# Side-chain swaps in a minibinder against a DUF1858 protein

The target is a DUF1858 domain-containing protein from Bacillota.

Target sequence: MSKVLKLNESILELVTRHPEAVDIMAGLGFHDITKPGMLQTAGRFMTLSKGMKLKRIELETVRLAFEQHGFGIIE

Starting binder sequence: MLFGLNKRLQRLLEKLSKKNPELKEQLEAYEKIVEEMGEWKESFSKLFKKRVEKRLGKPVDDPAEEIQFVIFEMYKEIHKIIEEEANQ

Here is the predicted structure of the unmutated complex.
């Protein structure tokens, strides 16, 4: 079964199902949300869609990185 | 309560409790407020976005998005204070 990422799910939910997403996100420039404790607090309410907007990261950049790791993306 | 979901954060809070228990209590109260903001932001924003758009006659940015950015910054600052004060 393919790994699925929903851009509007919480980051905490994403990394709970797929812990490898943490390193992918850090490599994309999501340095604050991936720090210890932030995933369990801010990550409960933050999503990739909103994080991309805050950090000004293009969807295509995010899509490529996650697809290279076997994720399918649902907007 | 969310602080208890991470062992490193919990350990820092234990250190902070020894050094400045009043500050630890304040930060826990602030976190509780921020958590509640996160739980209510979508329904609250939906009400106000609709009313503002009606008044202006055009689409506006989603207020829940700005609230989410504020929540994120509040958590970053809470964590920074915990680390700095626990390790002082």
């Amino acid at each position: 079964m393919s790994k699925v990422l929903k851009l509007n799910e919480s980051i905490l939910e994403l990394v709970t199902r797929h812990p490898e997403a943490v390193d992918i996100m850090a490599g994309l420039g999501f340095h604050d949300i991936t720090k210890p404790g932030m995933l369990q607090t801010a990550g409960r309410f933050m999503t990739l869609s909103k994080g991309m907007k805050l950090k000004r990261i293009e969807l295509e950049t995010v899509r490529l990185a996650f697809e290279q790791h076997g994720f399918g993306i649902i907007e | 309560m969310l602080f208890g979901l991470n062992k490193r954060l919990q350990r820092l809070l234990e250190k902070l409790s020894k050094k400045n228990p009043e500050l630890k209590e304040q930060l826990e109260a602030y976190e509780k407020i921020v958590e509640e903001m996160g739980e209510w932001k979508e329904s609250f924003s939906k009400l106000f976005k609709k009313r503002v758009e009606k008044r202006l006659g055009k689409p506006v940015d989603d207020p829940a998005e700005e609230i989410q950015f504020v929540i994120f910054e509040m958590y970053k600052e809470i964590h920074k204070i915990i680390e700095e004060e626990a390790n002082q």

All structures and binding effects described here are computed, and none has been measured.

## A binder loop and the contacts around target Phe45

The first variant changes binder glycine 57 to glutamine, which is predicted to be favorable for binding. Neither residue makes lasting contact with the target from this loop, but the interface shifts elsewhere. Binder Gln26 and Ile71 now rest against target Phe45, and binder Gln68 gains a hydrogen bond to target Lys50. Meanwhile, binder Leu2 and Phe3 leave target Thr41, and Leu2 also leaves target Arg44. Replacing a flexible glycine may alter how the helices sit, so the benefit is probably indirect. This variant becomes the running best.

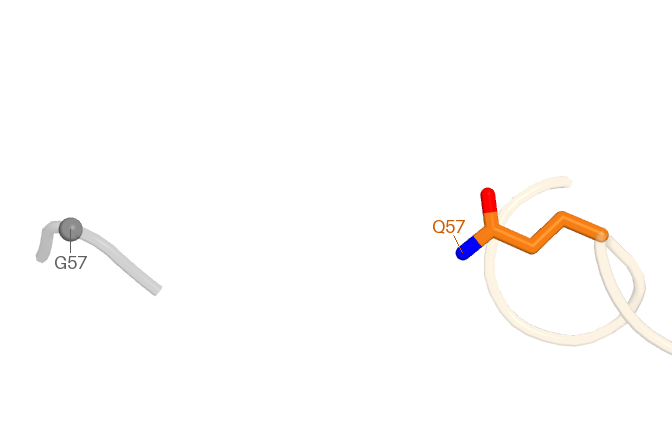
Glycine 57 to glutamine, with the old binder laid onto the new pose and no target residue near enough to draw; close-ups show old side chains in gray, new ones in orange and target residues in blue. Only one of the repeated predictions is pictured each time, with dashes for its possible hydrogen bonds; some don't hold up in repeat predictions, and the text doesn't count them.

With glutamine 26 to valine, the binder is predicted to hold the target far more loosely. Gln26, on the binder's second helix, lies against target Phe45, whereas the valine variant yields no reliable model of the complex. Valine is shorter and branches close to the backbone, so it may fail to reach the ring or may unsettle the helix. Gln26 stays.

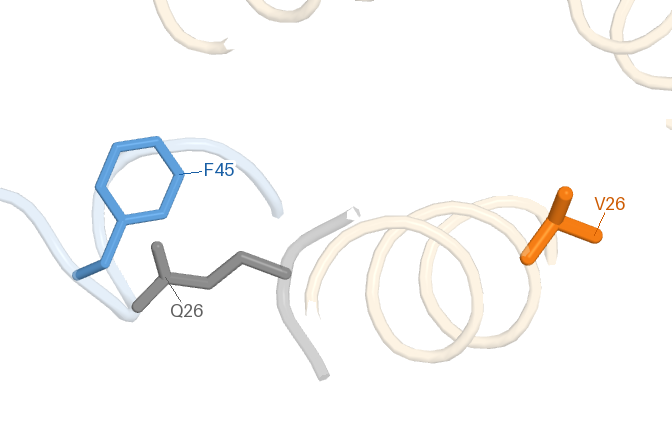
Glutamine 26 to valine beside target Phe45, with the variant laid onto the earlier design's pose.

The next variant pairs glutamate 65 to lysine with isoleucine 71 to threonine, and the computed result is much weaker binding. Both positions are on the binder's fourth helix. In the running best, Glu65 forms salt bridges with target Lys50 and Lys53, and Ile71 touches target Phe45. After the swaps, the binder cannot be placed with confidence. Lysine would bring positive charge toward positive charge, and threonine would offer the ring less nonpolar surface. Either could be responsible, and neither is kept.

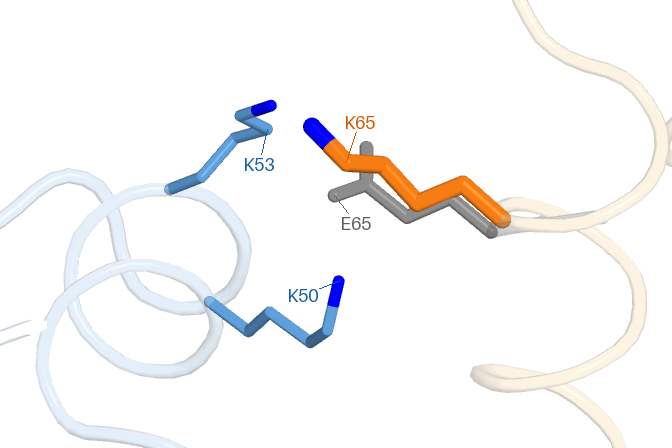
Glutamate 65 to lysine near target Lys50 and Lys53, with the variant laid onto the earlier design's pose.

## The binder's third and fourth helices

According to the prediction, serine 45 to asparagine makes the binder better at holding the target. This position, on the binder's third helix, has no persistent target contact with either of these small polar residues. The contacts therefore do not explain the gain. Asn45 joins the running best.

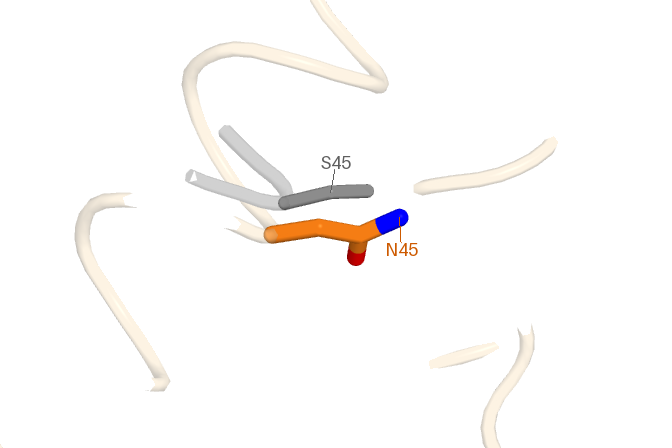
Serine 45 to asparagine, with no target residue near enough to draw.

For this binder, isoleucine 71 to valine is expected to hinder binding. Valine still touches target Phe45, as isoleucine does, but it is one carbon smaller. It plausibly covers the ring less fully, which shows how a contact can survive while losing some of its value. The running best keeps Ile71.

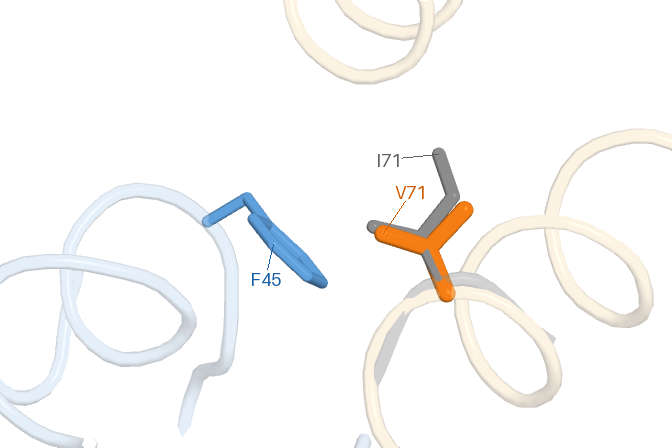
Isoleucine 71 to valine next to target Phe45.

Together, valine 52 to leucine and histidine 79 to phenylalanine are predicted to favor binding. Position 52, on the third helix, has no sustained target contact before or after. His79, on the fourth, lies against target Gly37 and Met38 and hydrogen-bonds to the Gly37 backbone and to Thr41. Phenylalanine gives up those bonds and rests against all of these residues.

A nonpolar ring may suit this patch, since glycine leaves room for a flat side chain and methionine supplies a pliable, greasy surface. Leucine, which generally favors helices more than valine does, could also help. The credit cannot be divided, and both swaps are carried forward.

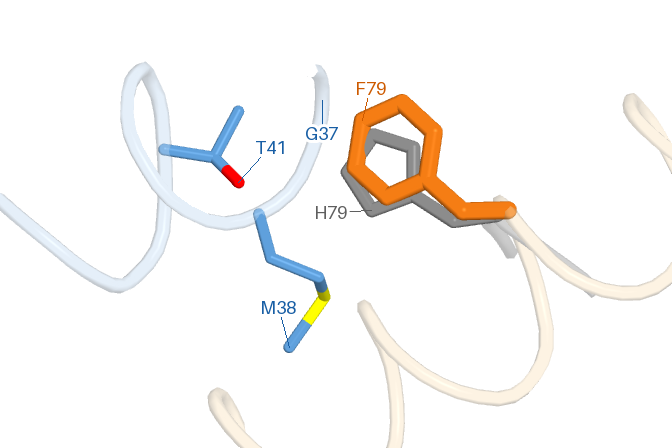
Histidine 79 to phenylalanine beside target Gly37, Met38 and Thr41.

## The face from target Asp32 to Lys55

With glutamine 68 to methionine, the binder is modelled as binding much more loosely. Gln68, on the fourth helix, both touches target Phe45 and hydrogen-bonds to target Lys50. The methionine variant has no dependable bound arrangement. Its side chain is similar in length but lacks the amide, suggesting that the polar tip matters here. Gln68 remains.

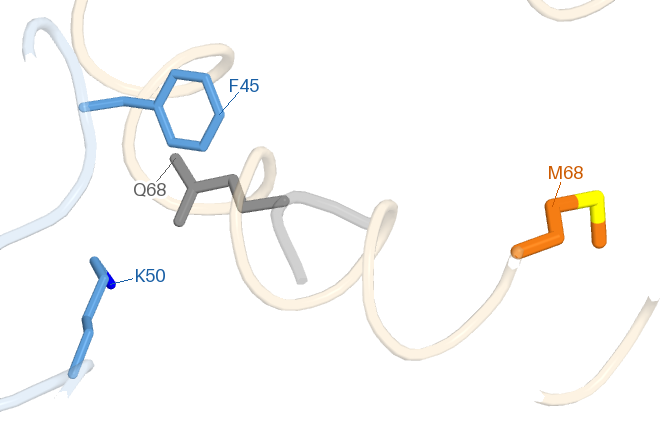
Glutamine 68 to methionine near target Phe45 and Lys50, with the variant laid onto the earlier design's pose.

Phenylalanine 69 to tyrosine, combined with tyrosine 75 to aspartate, gives far weaker computed binding. On the fourth helix, Phe69 nestles against target Met46, Lys50 and Leu54, while Tyr75 covers target Met38, Thr41 and Ala42. No convincing complex emerges for the variant. Aspartate would replace a broad ring with a short, charged group over a largely nonpolar patch. That looks like the harsher swap, but the added hydroxyl at 69 may also be costly. Both are dropped.

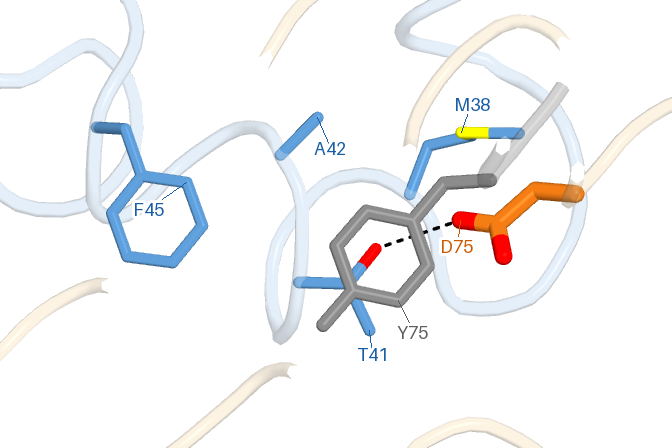
Tyrosine 75 to aspartate among target Met38, Thr41, Ala42 and Phe45.

By the prediction, lysine 76 to glutamate leaves the binder far worse at holding the target. Lys76, also on the fourth helix, forms a salt bridge with target Asp32 and leans against target Met38. Glutamate instead puts a negative charge near Asp32, although it finds a salt bridge with target Lys55.

Other contacts rearrange too. Binder Glu22 pairs with target Lys50 in place of Glu65, binder Glu25 meets target Phe45 as Gln68 leaves it, and binder Phe69 trades target Met46 for Lys53. The new contacts apparently cannot offset the repulsion and the lost pairings, and Lys76 is retained.

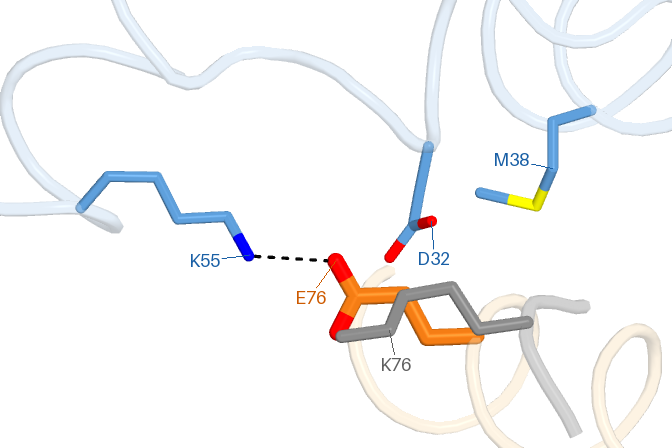
Lysine 76 to glutamate with target Asp32, Met38 and Lys55.

## The third helix and the aromatic face of the fourth

In the model, phenylalanine 44 to leucine helps binding. Neither side chain keeps in touch with the target from this position on the binder's third helix. A smaller nonpolar residue might let the binder's own helices fit together differently, but the contacts offer no explanation. Leu44 enters the running best.

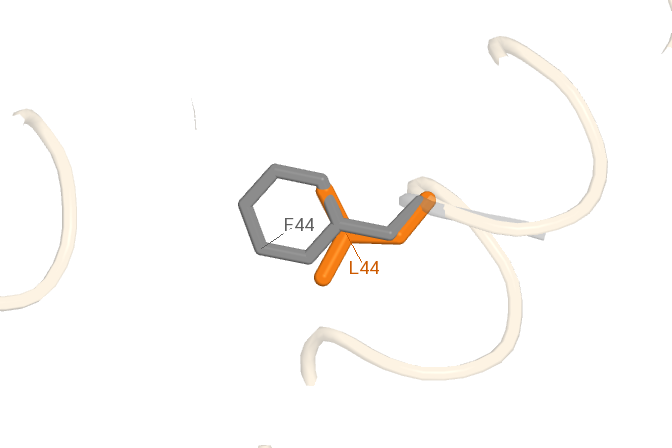
Phenylalanine 44 to leucine, with no target residue near enough to draw.

Lysine 76 to methionine is predicted to be unfavorable for binding. Methionine preserves the contact with target Asp32 and Met38 but cannot form the salt bridge. Binder Phe72 also comes to touch Asp32, and binder Glu65 loses its bridge to target Lys50. The setback is milder than with glutamate, consistent with removing an attraction without adding a repulsion. The lysine stays.

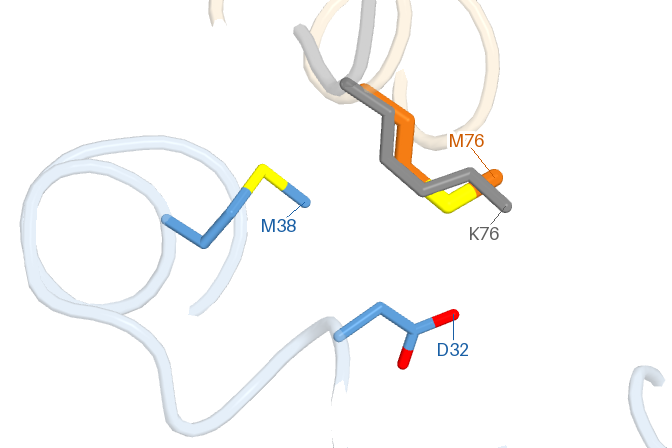
Lysine 76 to methionine beside target Asp32 and Met38.

With phenylalanine 72 to isoleucine and tyrosine 75 to tryptophan, the binder is expected to grip the target far more loosely. Phe72 sits in a nonpolar patch formed by target Ile33, Met38, Phe45, Met46 and Leu54, with Tyr75 alongside on target Met38, Thr41 and Ala42. The variant has no trustworthy position on the target. Isoleucine may underfill the first site, or tryptophan may crowd the second. Their effects cannot be separated, and both are set aside.

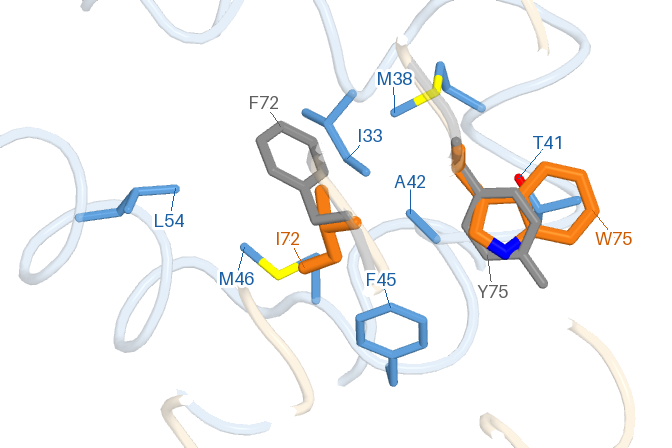
Phenylalanine 72 to isoleucine and tyrosine 75 to tryptophan among target Ile33, Met38, Thr41, Ala42, Phe45, Met46 and Leu54, with the variant laid onto the earlier design's pose.

## The rim and center of the nonpolar patch

Glutamine 26 to valine returns on the present running best, and the computation again gives much weaker binding. Gln26 still touches target Phe45, and the valine variant again lacks a credible docking arrangement. The swaps adopted in between have not made valine acceptable, which strengthens the inference that its short, branched shape is a poor match. Gln26 is kept.

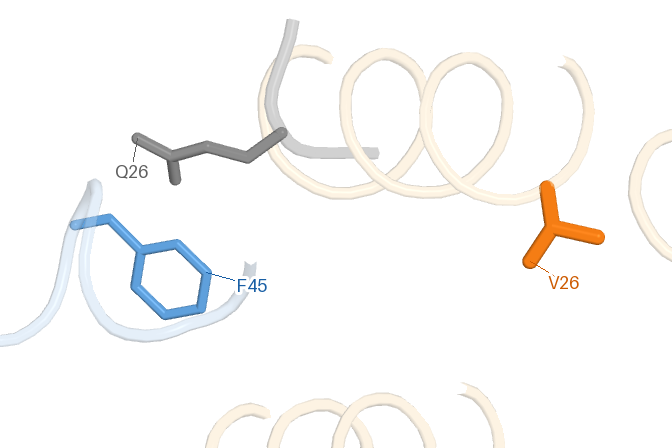
Glutamine 26 to valine beside target Phe45, with this variant laid onto the earlier design's pose.

According to the prediction, phenylalanine 79 to tryptophan makes the binder much worse at holding the target. Tryptophan keeps the contacts with target Gly37, Met38 and Thr41 and adds hydrogen bonds to the Gly37 backbone and Thr41, much as histidine had. Farther along the helix, binder Glu65 loses its salt bridge to target Lys50. The larger ring may nudge the helix out of place, though the contacts do not fully explain so large a drop. Extra hydrogen bonds are no guarantee of improvement, and Phe79 remains.

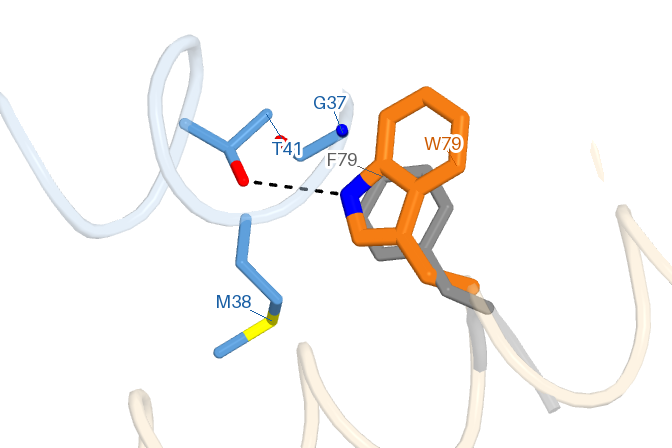
Phenylalanine 79 to tryptophan against target Gly37, Met38 and Thr41.

For this binder, lysine 76 to tyrosine is predicted to hinder binding severely. Lysine pairs with target Asp32 and touches target Met38, while the tyrosine variant produces no reliable complex. Like methionine, tyrosine removes the positive charge, and its rigid ring may also be harder to accommodate than a flexible chain. The running best is unchanged.

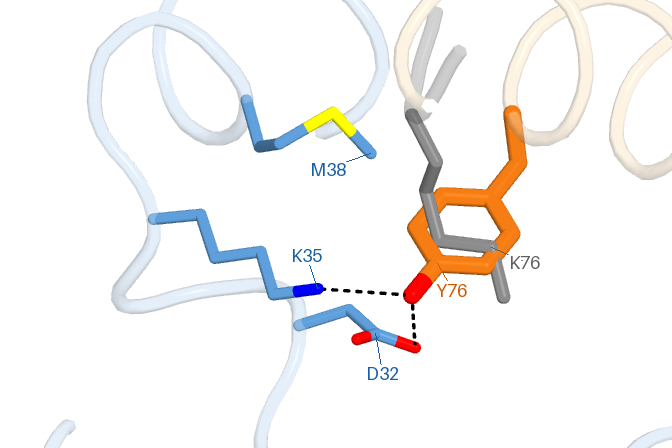
Lysine 76 to tyrosine near target Asp32, Lys35 and Met38, with the variant laid onto the earlier design's pose.

Phenylalanine 72 to tyrosine is predicted to be roughly neutral for binding. Tyrosine keeps the contacts with target Ile33, Met38, Met46 and Leu54, and exchanges Phe45 for Ala42. The site seems to accept a hydroxyl on the same ring without rewarding it, so Phe72 stays.

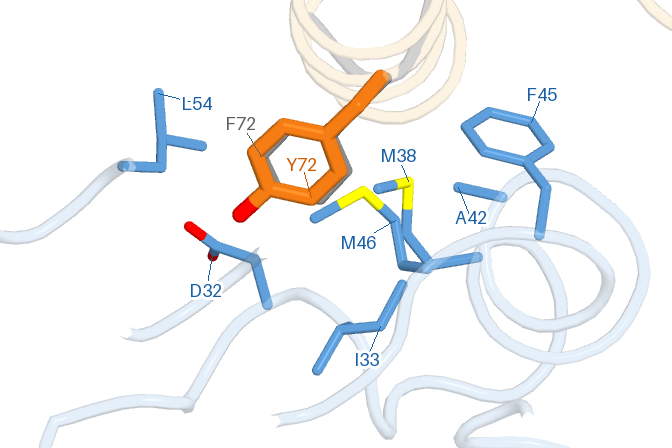
Phenylalanine 72 to tyrosine among target Asp32, Ile33, Met38, Ala42, Phe45, Met46 and Leu54.

## The interface as a whole

The best design overall carries glycine 57 to glutamine, serine 45 to asparagine, valine 52 to leucine, histidine 79 to phenylalanine and phenylalanine 44 to leucine. It is predicted to bind far better than the starting binder, and its interface is modelled with confidence.

Final binder sequence: MLFGLNKRLQRLLEKLSKKNPELKEQLEAYEKIVEEMGEWKESLNKLFKKRLEKRLQKPVDDPAEEIQFVIFEMYKEIFKIIEEEANQ

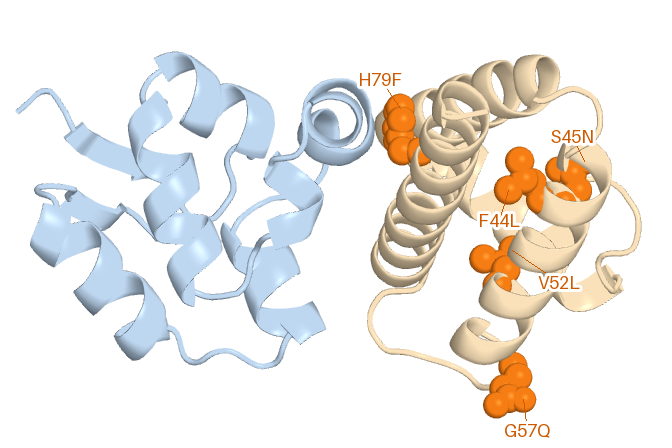
The whole final complex, with the target in pale blue, the binder in pale orange and the side chains that differ from the start as orange spheres.

The predictions favor a binder that lays a helix of aromatic side chains across the target's nonpolar surface. Binder position 72 takes phenylalanine or tyrosine against target Ile33, Met38, Met46 and Leu54. Binder Phe69 covers target Met46 and Leu54, Tyr75 covers target Met38, Thr41 and Ala42, and Phe79 lies over target Gly37, although the preferences for these three rest partly or wholly on paired swaps. Target Phe45 is best flanked by the longer side chains of binder Gln26, Gln68 and Ile71.

At the edges, the predictions favor matched polar partners: binder Lys76 for target Asp32, the amide of binder Gln68 for target Lys50, and probably an acid at binder position 65 for target Lys50 and Lys53. Binder positions without direct contact, such as 44, 45 and 57, are also worth varying. The swaps to avoid are those that shorten 26 or 71 to valine, remove the amide at 68, remove or reverse the charge at 76, or enlarge 79 to tryptophan.